Reading the interface between a minibinder and a flagellar hook capping protein

The surface this binder covers is a long, mostly helical stretch of the flagellar hook capping protein from Tumebacillus. Greasy side chains lie among polar ones, and a short strand borders one end. The binder is a pair of helices, 82 residues in all.

The target sequence, possibly one domain of the protein, is: MANTVLIDNSHRYESRTEAAPKRELDRDAFLKILVTQLANQDPTQPLQDREFIAQMAQFSSLEQMNKVAIINQQVAQMSAMTLGAQLLGNVVTYYNAKGETVTGEVTAVRTVGGIVAVQVGQELVDLNAIETVKAK

The starting binder is: MIEEIRKYVKKVFDEVLEALEGQIKKTEKVIKKAEESGDEELYEMLKQGLENLKKHYESNVKTREELLKTLEEIEKFLEELS

Folding the sequences together gives this model.
């Protein structure tokens, strides 16, 4: 019997009412408000305000781009899953724990501790351990 | 300075959106193979992952548009001050 473990439901990641997403949009709105307030101030010092406002815009943009990096990790995880799915029904060759070459058909895809593996017979084989793939 | 930030933001989001779109299409193609294989755990993971990717795509399209618009408005305001 294959020993398979289901991954937790990732759909639970849908957000409830939270301050963080509003805080990110509020920061951009804050920059708009700040710019408007500075338009009503002493025009003899516009250079200092310009640099400060530009630095705040840069900071806000970098913070938003950090969230993009997290999404890239999620895309990489799905890429490994889809690669594993493409191996279903194919014959793969991998090295076992003894360093011996083993050949067998992929019958399932699983994740163990966030690592994508394929089921070959009774073993779960890391995608990185696969040496060759041959269509059945 | 703001223009360079705007260009960088556009580049980063465009690359992420392309990656999301490409992965969505790849996932849609393999879902049928997973269903036909009888590996229901994989099928459910792919379905849930696909929905999450689509939500991320839609959210990032909106965020990109809002951020670029805000940066453009700030740039125009700063130009009027000079």
């Amino acid at each position: 019997m294959a020993n398979t473990v289901l991954i937790d439901n990732s759909h639970r990641y849908e957000s409830r009412t939270e301050a963080a997403p509003k805080r990110e949009l509020d920061r951009d709105a804050f920059l708009k408000i700040l710019v408007t307030q500075l338009a009503n101030q002493d025009p003899t010092q516009p250079l200092q305000d310009r640099e400060f406002i530009a630095q705040m815009a840069q900071f806000s943009s970098l913070e938003q781009m950090n969230k993009v990096a997290i999404i890239n990790q999620q895309v990489a995880q799905m890429s490994a899953m889809t690669l594993g799915a493409q191996l279903l029904g194919n014959v793969v060759t991998y090295y076992n724990a003894k360093g011996e070459t083993v050949t067998g058909e992929v019958t399932a895809v699983r994740t163990v501790g966030g690592i994508v593996a394929v089921q070959v017979g009774q073993e779960l084989v890391d995608l990185n351990a696969i040496e060759t793939v041959k269509a059945k | 300075m703001i223009e360079e930030i705007r260009k960088y933001v556009k580049k980063v989001f465009d690359e992420v959106l392309e990656a999301l779109e490409g992965q969505i299409k790849k996932t849609e193609k393999v879902i049928k193979k997973a269903e036909e294989s009888g590996d229901e755990e994989l099928y459910e993971m792919l379905k849930q992952g696909l929905e999450n990717l689509k939500k991320h795509y839609e959210s990032n399209v909106k965020t990109r548009e809002e951020l670029l618009k805000t940066l453009e408005e700030i740039e125009k305001f700063l130009e009027e001050l000079s």

Every structure and binding outcome here is predicted by computation, and none is measured. Each candidate mutates the binder and is compared with the best design so far, initially the starting one.

Is the Asn52 to Ser candidate predicted to outperform the starting design? No, it underperforms, and cannot be placed confidently on the target. Asn52, in the binder's second helix, has no lasting contact to lose, so the contacts leave this result unexplained. The mutation is dropped.

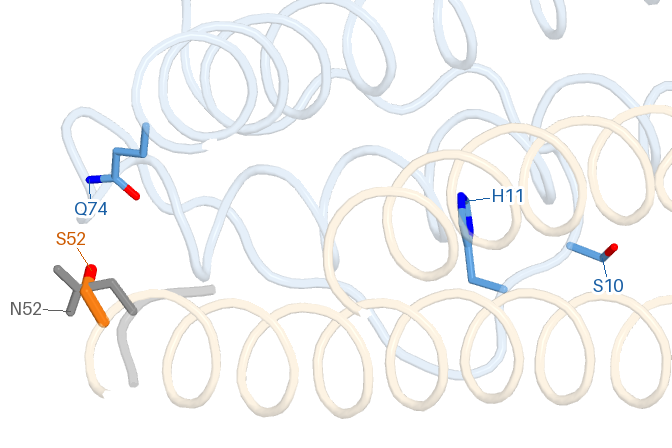
Binder Asn52 to Ser near target Ser10, His11 and Gln74, with the old side chain gray, the new one orange and target residues blue. The close-ups each come from a single predicted structure, whose polar contacts are dashed; the text goes by what most predictions agree on, which may be fewer bonds.

Do Met45 to Ile, Glu51 to Asp, Glu66 to Gln and Ile74 to Gly together strengthen binding? No, predicted binding gets weaker, with no reliable placement. In the starting design, Met45 rests on target Met81, and Ile74 on target Leu31, Val35 and Ile53, while the glutamates contribute little contact. Glycine removes a greasy side chain and tends to loosen a helix, making it a plausible but unproven culprit. All four are discarded.

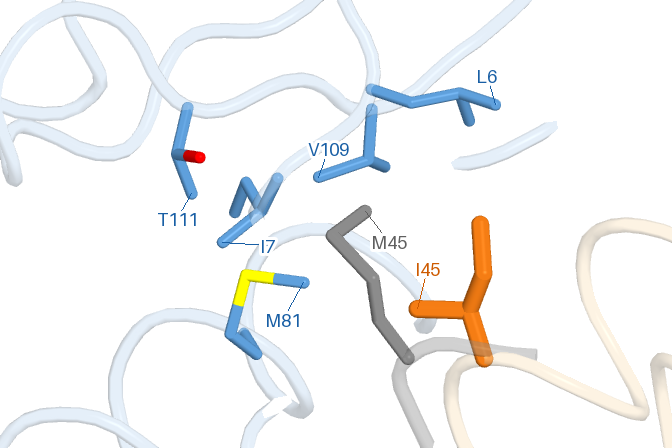
Met45 to Ile, overlaid on the earlier pose, near target Met81, Val109 and Thr111.

If Gly49 to Ser, Asn52 to Glu, Ile74 to Met and Phe77 to Leu go in, is the complex more or less stable? It is predicted to be less stable, and its arrangement becomes uncertain. Before mutation, Gly49 grazes target Met78 and Phe77 lies against target Val35, Leu38 and Ala39. Positions 74 and 77 stay hydrophobic, so the trouble may lie at 49 or 52, though this candidate cannot separate them. None is kept.

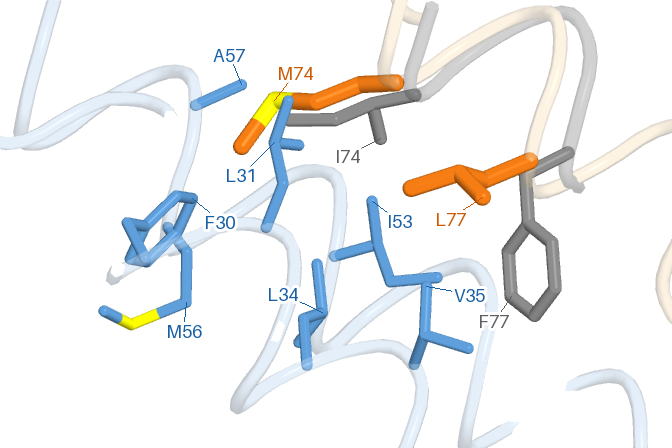
Ile74 to Met and Phe77 to Leu among target Leu31, Val35, Ile53, Met56 and Ala57.

Does Gln23 to Lys reduce the binder's hold on the target? Yes, the predicted hold is reduced, and no dependable pose emerges. Gln23, in the first helix, fits against target Val75, Met78 and Ser79, and hydrogen bonds to target Thr82 and the backbone of Met78. Its neutral amide can both donate and accept hydrogen bonds, whereas lysine only donates and brings a charge into a partly greasy site. That probably explains the loss, and glutamine stays.

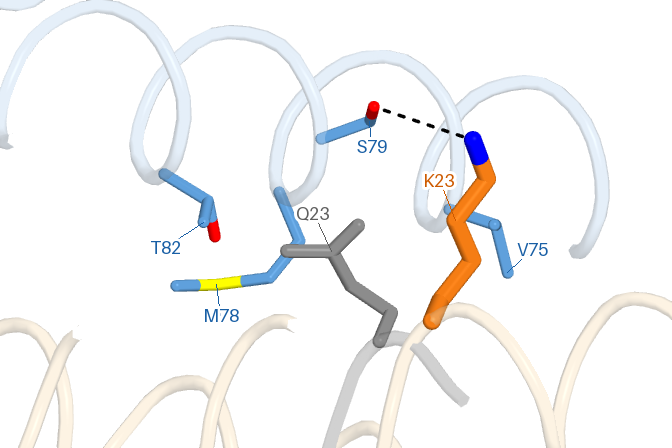
Gln23 to Lys beside target Val75, Met78, Ser79 and Thr82.

What is the expected outcome of Asn60 to Ser? Probably much improved binding. Asn60, in the second helix, brushes target Val68 and Ile71, and serine brushes only Ile71. The gains appear elsewhere: binder Val16 reaches target Ile71, binder Leu53 meets target Val75, and binder Leu78 makes a backbone hydrogen bond with target Arg50. A smaller side chain may let both helices settle better against this hydrophobic stretch. This becomes the best design so far, and Ser60 is carried forward.

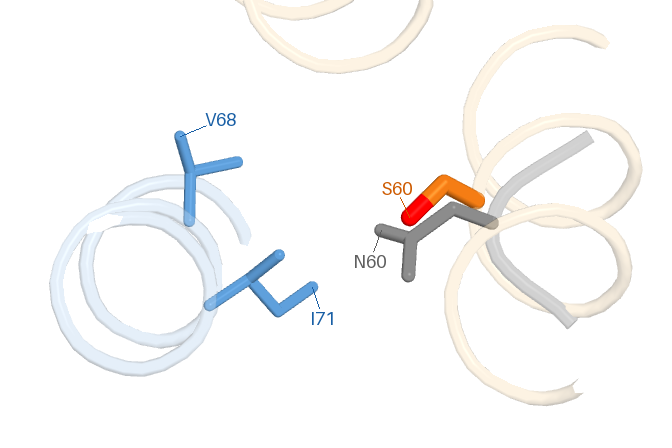
Asn60 to Ser beside target Val68 and Ile71.

True or false: Phe77 to Leu weakens binding. False; predicted binding barely shifts. In the Ser60 design, Phe77 rests on target Ala39, while leucine leans on target Val35 instead. Binder Ile5 also picks up target Ala57, and binder Leu81 finds target Leu38. An aromatic ring seems unnecessary near this end of the second helix, but leucine offers no clear advantage and is not adopted.

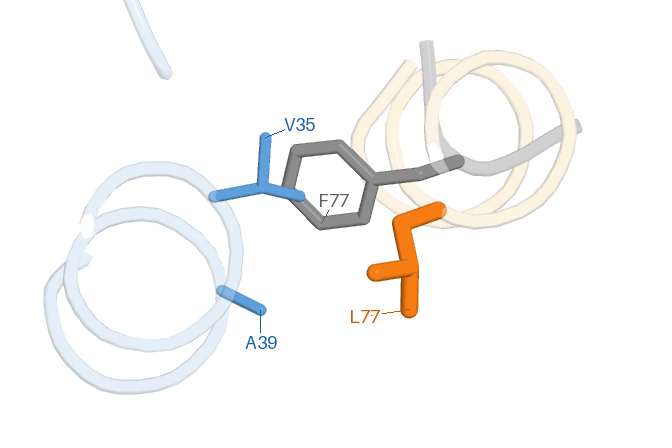
Phe77 to Leu near target Val35 and Ala39.

Does the Ala19 to Arg candidate outperform the best design so far? No, they are predicted to perform alike. Ala19, in the first helix, only skims target Val75, whereas the long arginine reaches target Asn72 and forms a hydrogen bond. Such a bond may gain little when both partners could bond to water instead. The design keeps alanine.

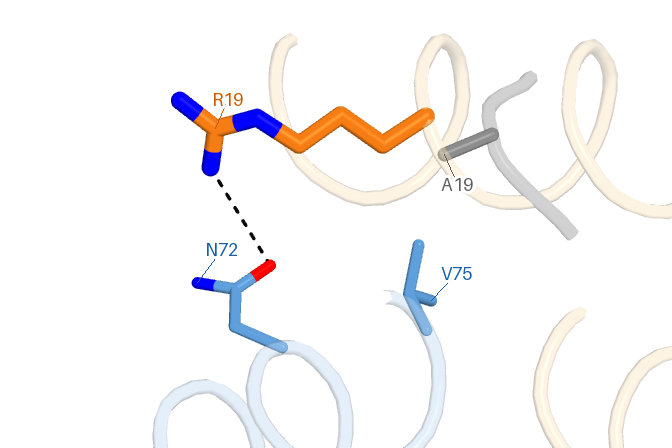
Ala19 to Arg beside target Asn72 and Val75.

Do Val16 to His, Thr63 to Gln, Glu73 to Tyr and Phe77 to Asp strengthen binding? No, predicted binding gets far weaker. His16 keeps valine's contacts with target Val68 and Ile71 and adds a hydrogen bond to target Asn72. However, Gln63 loosens threonine's contact with target Gln64, Asp77 loses target Ala39, and position 73 stays unengaged. The first helix also shifts, losing some contacts and gaining others. Putting polar groups on greasy patches at 16 and 77 may be costly, though neither is tested alone. The set is dropped.

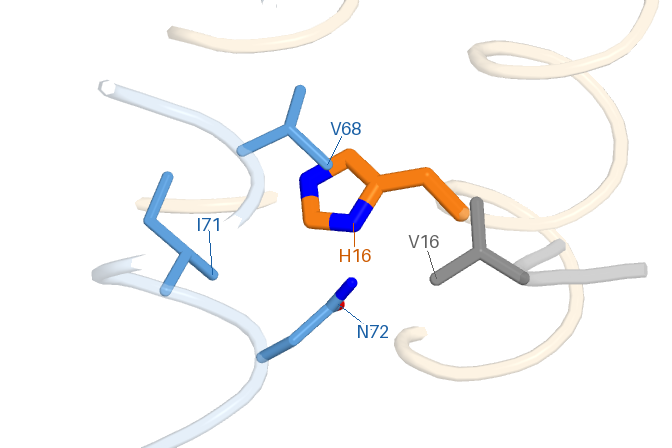
Val16 to His against target Val68, Ile71 and Asn72.

With Ala34 to Pro, is the complex more or less stable? It is predicted to be about equally stable. Ala34, late in the first helix, grazes target Leu88, and proline makes no lasting contact. Neighboring binder Lys33 loses its packing on Leu88 and its hydrogen bonds to the backbone of target Gln86 and Leu88, while binder Thr27 gains a bond to target Thr82. Proline disrupts helices, but this turn apparently tolerates it, and the Lys33 contacts look dispensable. Alanine remains.

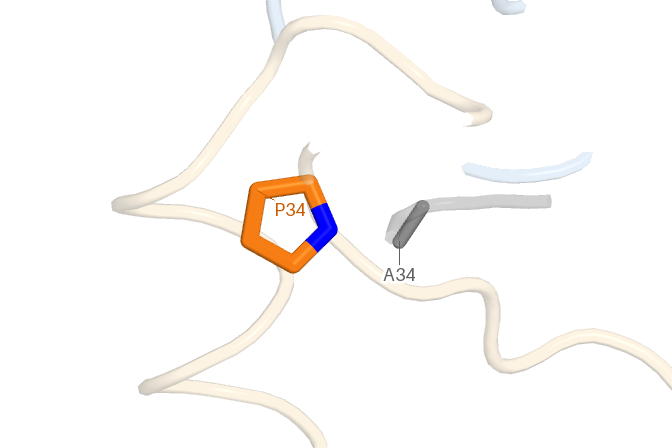
Ala34 to Pro, with the old binder overlaid on the new pose and no target residue near enough to draw.

Do Ile5 to Val, Gly49 to Ser, Leu67 to Met and Thr70 to Asn reduce the binder's hold? Yes, the predicted hold is greatly reduced, and the binder has no convincing placement. Beforehand, Ile5 rests on target Gln58 and Leu67 on target Ser61 and Gln64, while Thr70 has no steady partner. Ser49 has now appeared in two losing candidates, hinting at limited room near target Met78, but other mutations accompany it both times. Nothing is retained.

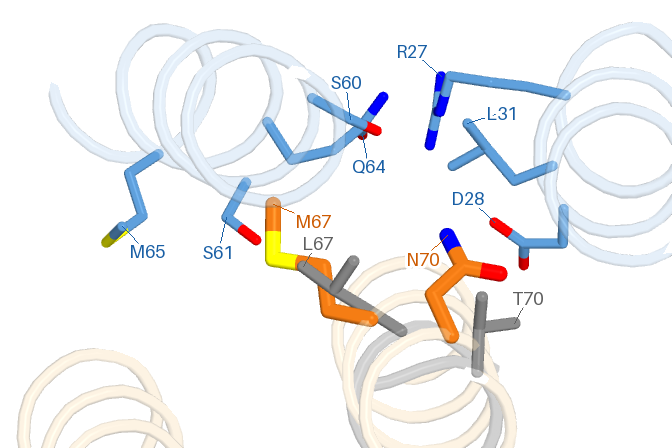
Leu67 to Met and Thr70 to Asn, overlaid on the earlier pose, near target Asp28, Leu31, Ser61 and Gln64.

What is the expected outcome of Glu35 to Lys, Leu42 to Phe, Ile74 to Met and Phe77 to Ile? Probably unchanged binding. Phe42 keeps leucine's contacts with target Ala85, Leu88 and Val109 and extends to target Met81. Met74 settles onto target Ile53, Met56 and Ala57, where isoleucine had only glancing contact. Ile77 trades target Ala39 for Val35, and position 35 of the binder stays free. These sites seem to accept different hydrophobic shapes, yet extra contact brings no clear gain, so the set is left behind.

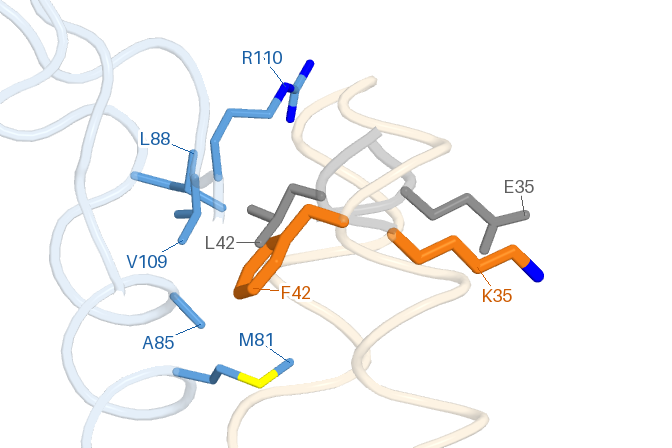
Leu42 to Phe and Glu35 to Lys, with target Met81, Ala85, Leu88, Val109 and Arg110.

True or false: Val30 to Tyr, Leu53 to Arg, Leu71 to Tyr and Leu81 to Phe weaken binding. True, predicted binding becomes far weaker, with no trustworthy pose. Binder Val30 normally nestles against target Thr82, Ala85 and Gln86, and binder Leu53 against target Val75 and Met78. The other two leucines touch only lightly. A large ring at 30 could crowd the interface, and arginine at 53 could bury a charge, but the blame cannot be divided. All are rejected.

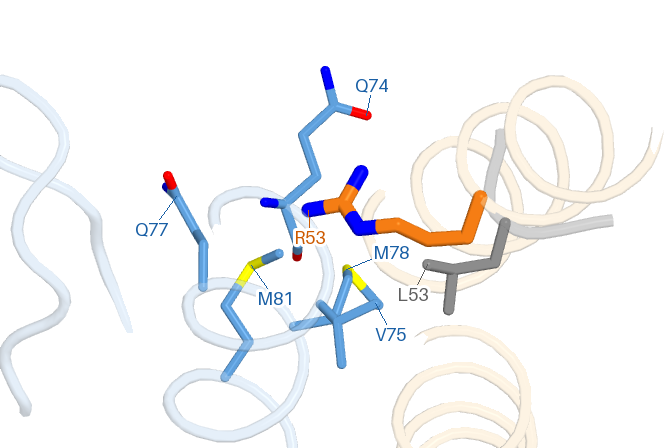
Leu53 to Arg, overlaid on the earlier pose, near target Gln74, Val75, Met78 and Met81.

Does the Tyr8 to Ile candidate outperform the best design so far? No, the prediction has them performing alike. Both side chains lie against target Met65 from early in the first helix, and binder Phe13 adds a contact with target Gln64. Methionine's flexible, greasy chain seems content with either partner, without needing tyrosine's ring or hydroxyl. Tyr8 stays.

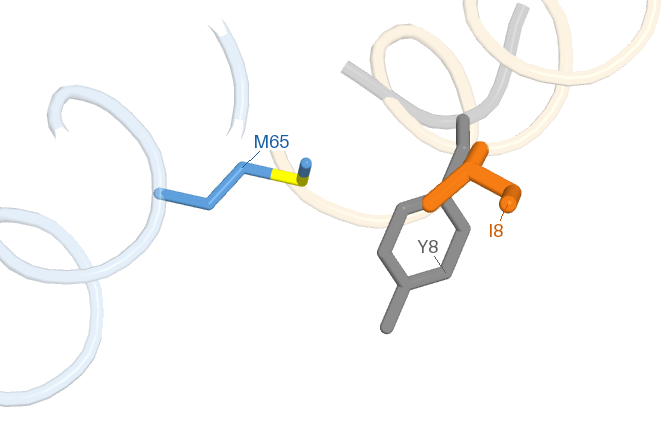
Tyr8 to Ile against target Met65.

Do Tyr8 to Met, Lys33 to Val, Thr70 to Arg and Phe77 to His strengthen binding? No, predicted binding gets weaker. Met8 still covers target Met65, His77 moves from target Ala39 to Val35, and Arg70 gains a salt bridge with target Asp28. Val33 gives up lysine's bonds and just brushes target Ala85, while binder Leu67 loses target Ser61. The Pro34 candidate shed the same lysine bonds without a predicted penalty, so their loss alone is a poor explanation. The more polar residue at 77 may contribute. None goes forward.

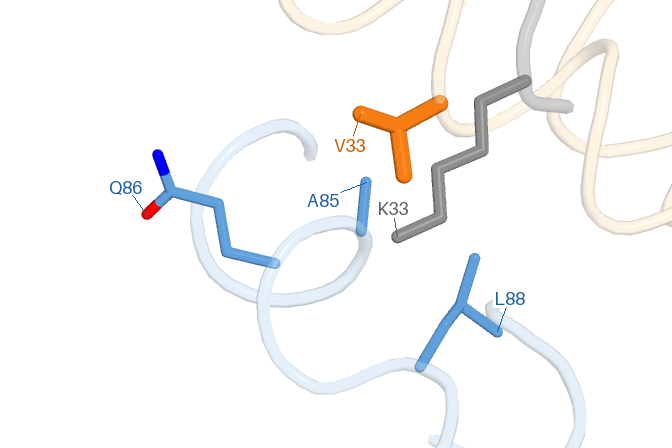
Lys33 to Val beside target Ala85, Gln86 and Leu88.

If Met1 to Tyr, Phe13 to Val, Gln23 to Trp and Val30 to Tyr go in, is the complex more or less stable? It is predicted to be much less stable, and its pose is unresolved. Met1 has no steady contact, but Phe13 covers target Val68, and valine there is much smaller. Tryptophan cannot reproduce the Gln23 amide's bonding near target Met78 and Thr82, and Tyr30 again puts bulk in a valine's place. Any of these three could matter, and the candidate is dropped.

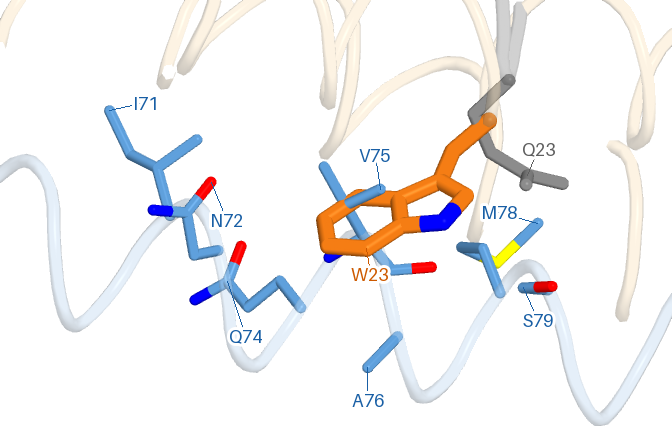
Gln23 to Trp, overlaid on the earlier pose, near target Val75, Met78 and Ser79.

Does Leu50 to Ala reduce the binder's hold? No, the predicted hold is essentially unaffected. Leu50, in the second helix, only grazes target Met78, and alanine loses that touch. Binder Thr27 trades packing on Met78 for a hydrogen bond to target Thr82, and binder Ser37 meets target Leu88. The leucine appears peripheral to the interface, but with nothing gained it stays.

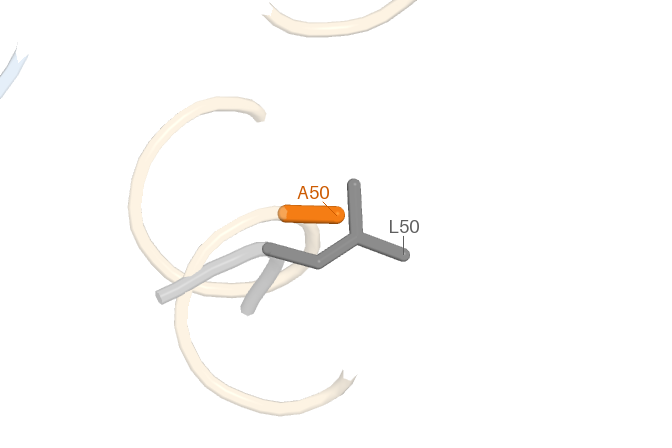
Leu50 to Ala, with no target residue close enough to be shown.

What is the expected outcome of Ala19 to Arg, Thr63 to Gly, Ile74 to Leu and Phe77 to Ile? Probably improved binding. Arg19 bonds to target Asn72 and also lies along target Val75. Leu74 fits against target Ile53, Met56 and Ala57, and Ile77 moves from target Ala39 onto Ile53. Gly63 retains only a light touch on target Gln64.

Elsewhere, binder Ile2 and Ile5 gain target Ala57 and binder Phe13 gains Gln64, while a few contacts, including the bond to target Arg50, disappear. Better packing around target Ile53 and Ala57 is a reasonable inference, but no single mutation earns the credit, and Arg19 alone made no clear difference. All four are carried forward in the new best design so far.

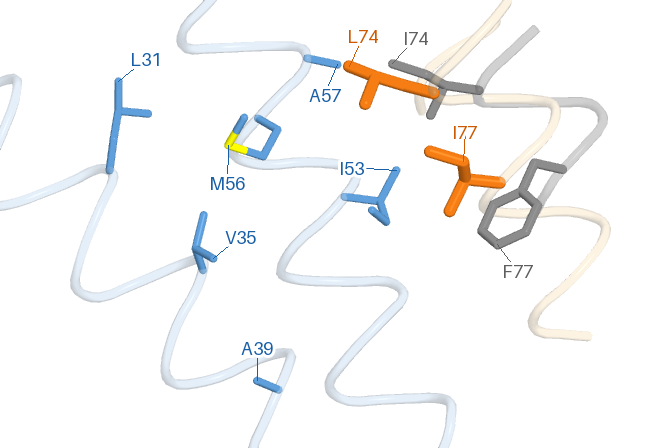
Ile74 to Leu and Phe77 to Ile among target Val35, Ala39, Ile53, Met56 and Ala57.

True or false: Val12 to Met, Arg19 to Thr, Leu46 to Thr and Gly49 to Trp weaken binding. True, predicted binding becomes far weaker, and the binder cannot be positioned reliably. Val12 had rested on target Met65 and Val68, and Leu46 on target Met81. Threonine offers less greasy surface at 46 and is probably too short at 19 to reach target Asn72. Tryptophan at 49 may crowd target Met78, consistent with the Ser49 candidates, though again it is not isolated. The set is discarded.

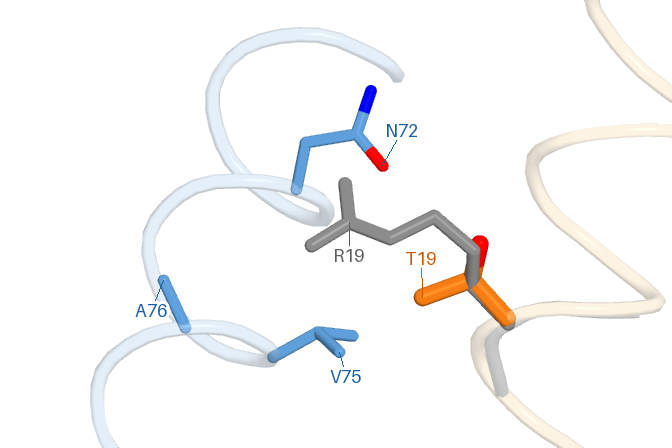
Arg19 to Thr, overlaid on the earlier pose, beside target Asn72, Val75 and Ala76.

Does the Glu66 to Asp candidate outperform the best design so far? No, they are expected to perform alike. Glu66, in the second helix, has no lasting target partner, and aspartate merely brushes target Arg27. Shortening an acidic side chain at the interface's edge seems to matter little, and Glu66 stays.

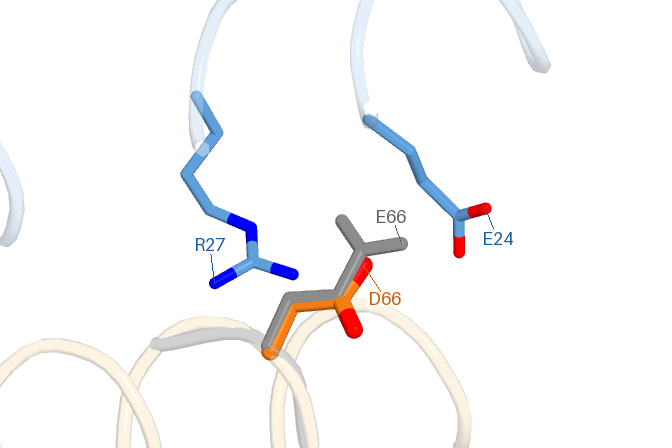
Glu66 to Asp, with the old binder overlaid on the new pose, near target Glu24 and Arg27.

The best design overall combines Asn60 to Ser with Ala19 to Arg, Thr63 to Gly, Ile74 to Leu and Phe77 to Ile. It is predicted to bind far better than the start, with a confidently modelled interface.

Its sequence is: MIEEIRKYVKKVFDEVLERLEGQIKKTEKVIKKAEESGDEELYEMLKQGLENLKKHYESSVKGREELLKTLEELEKILEELS

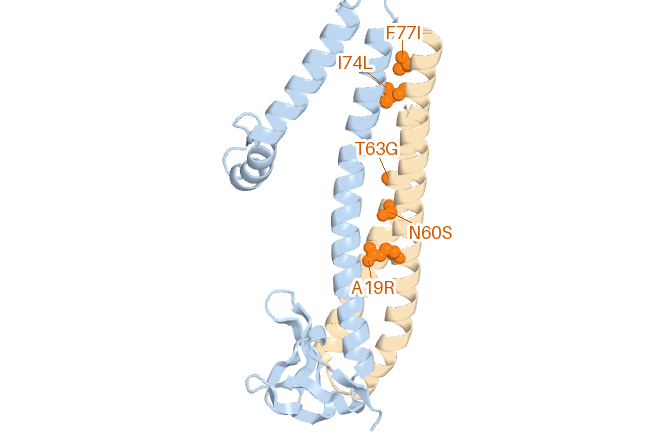
The whole final complex, with the target pale blue, the binder pale orange and the side chains that differ from the start as orange spheres.

For this target, the predictions favor a continuous hydrophobic face. Binder Tyr8, Val12, Phe13, Val16 and Leu20 follow target Met65, Val68, Ile71 and Val75. Binder Leu42, Met45, Leu46 and Leu53 cover the stretch from target Val75 to Leu88, and binder Leu74, Ile77 and Leu78 gather around target Ile53. Positions 8 and 77 accept more than one greasy shape.

The clearest single-residue preferences are a small serine at binder position 60 and glutamine at 23, bonding to target Thr82 and the Met78 backbone. Binder His56 bonds to target Gln74, and binder Asp39 and Glu41 form salt bridges with target Arg110, although no candidate tests these.

The predictions disfavor lysine at 23 and, for unexplained reasons, serine at 52. More tentatively, since the evidence comes from combined mutations, they argue against enlarging Val30 or Gly49, stripping the side chain from 74, and placing charged or polar residues at 16, 53 or 77. An added hydrogen bond or salt bridge does not by itself assure better predicted binding; what appears to count most is how well both helices fit along the target.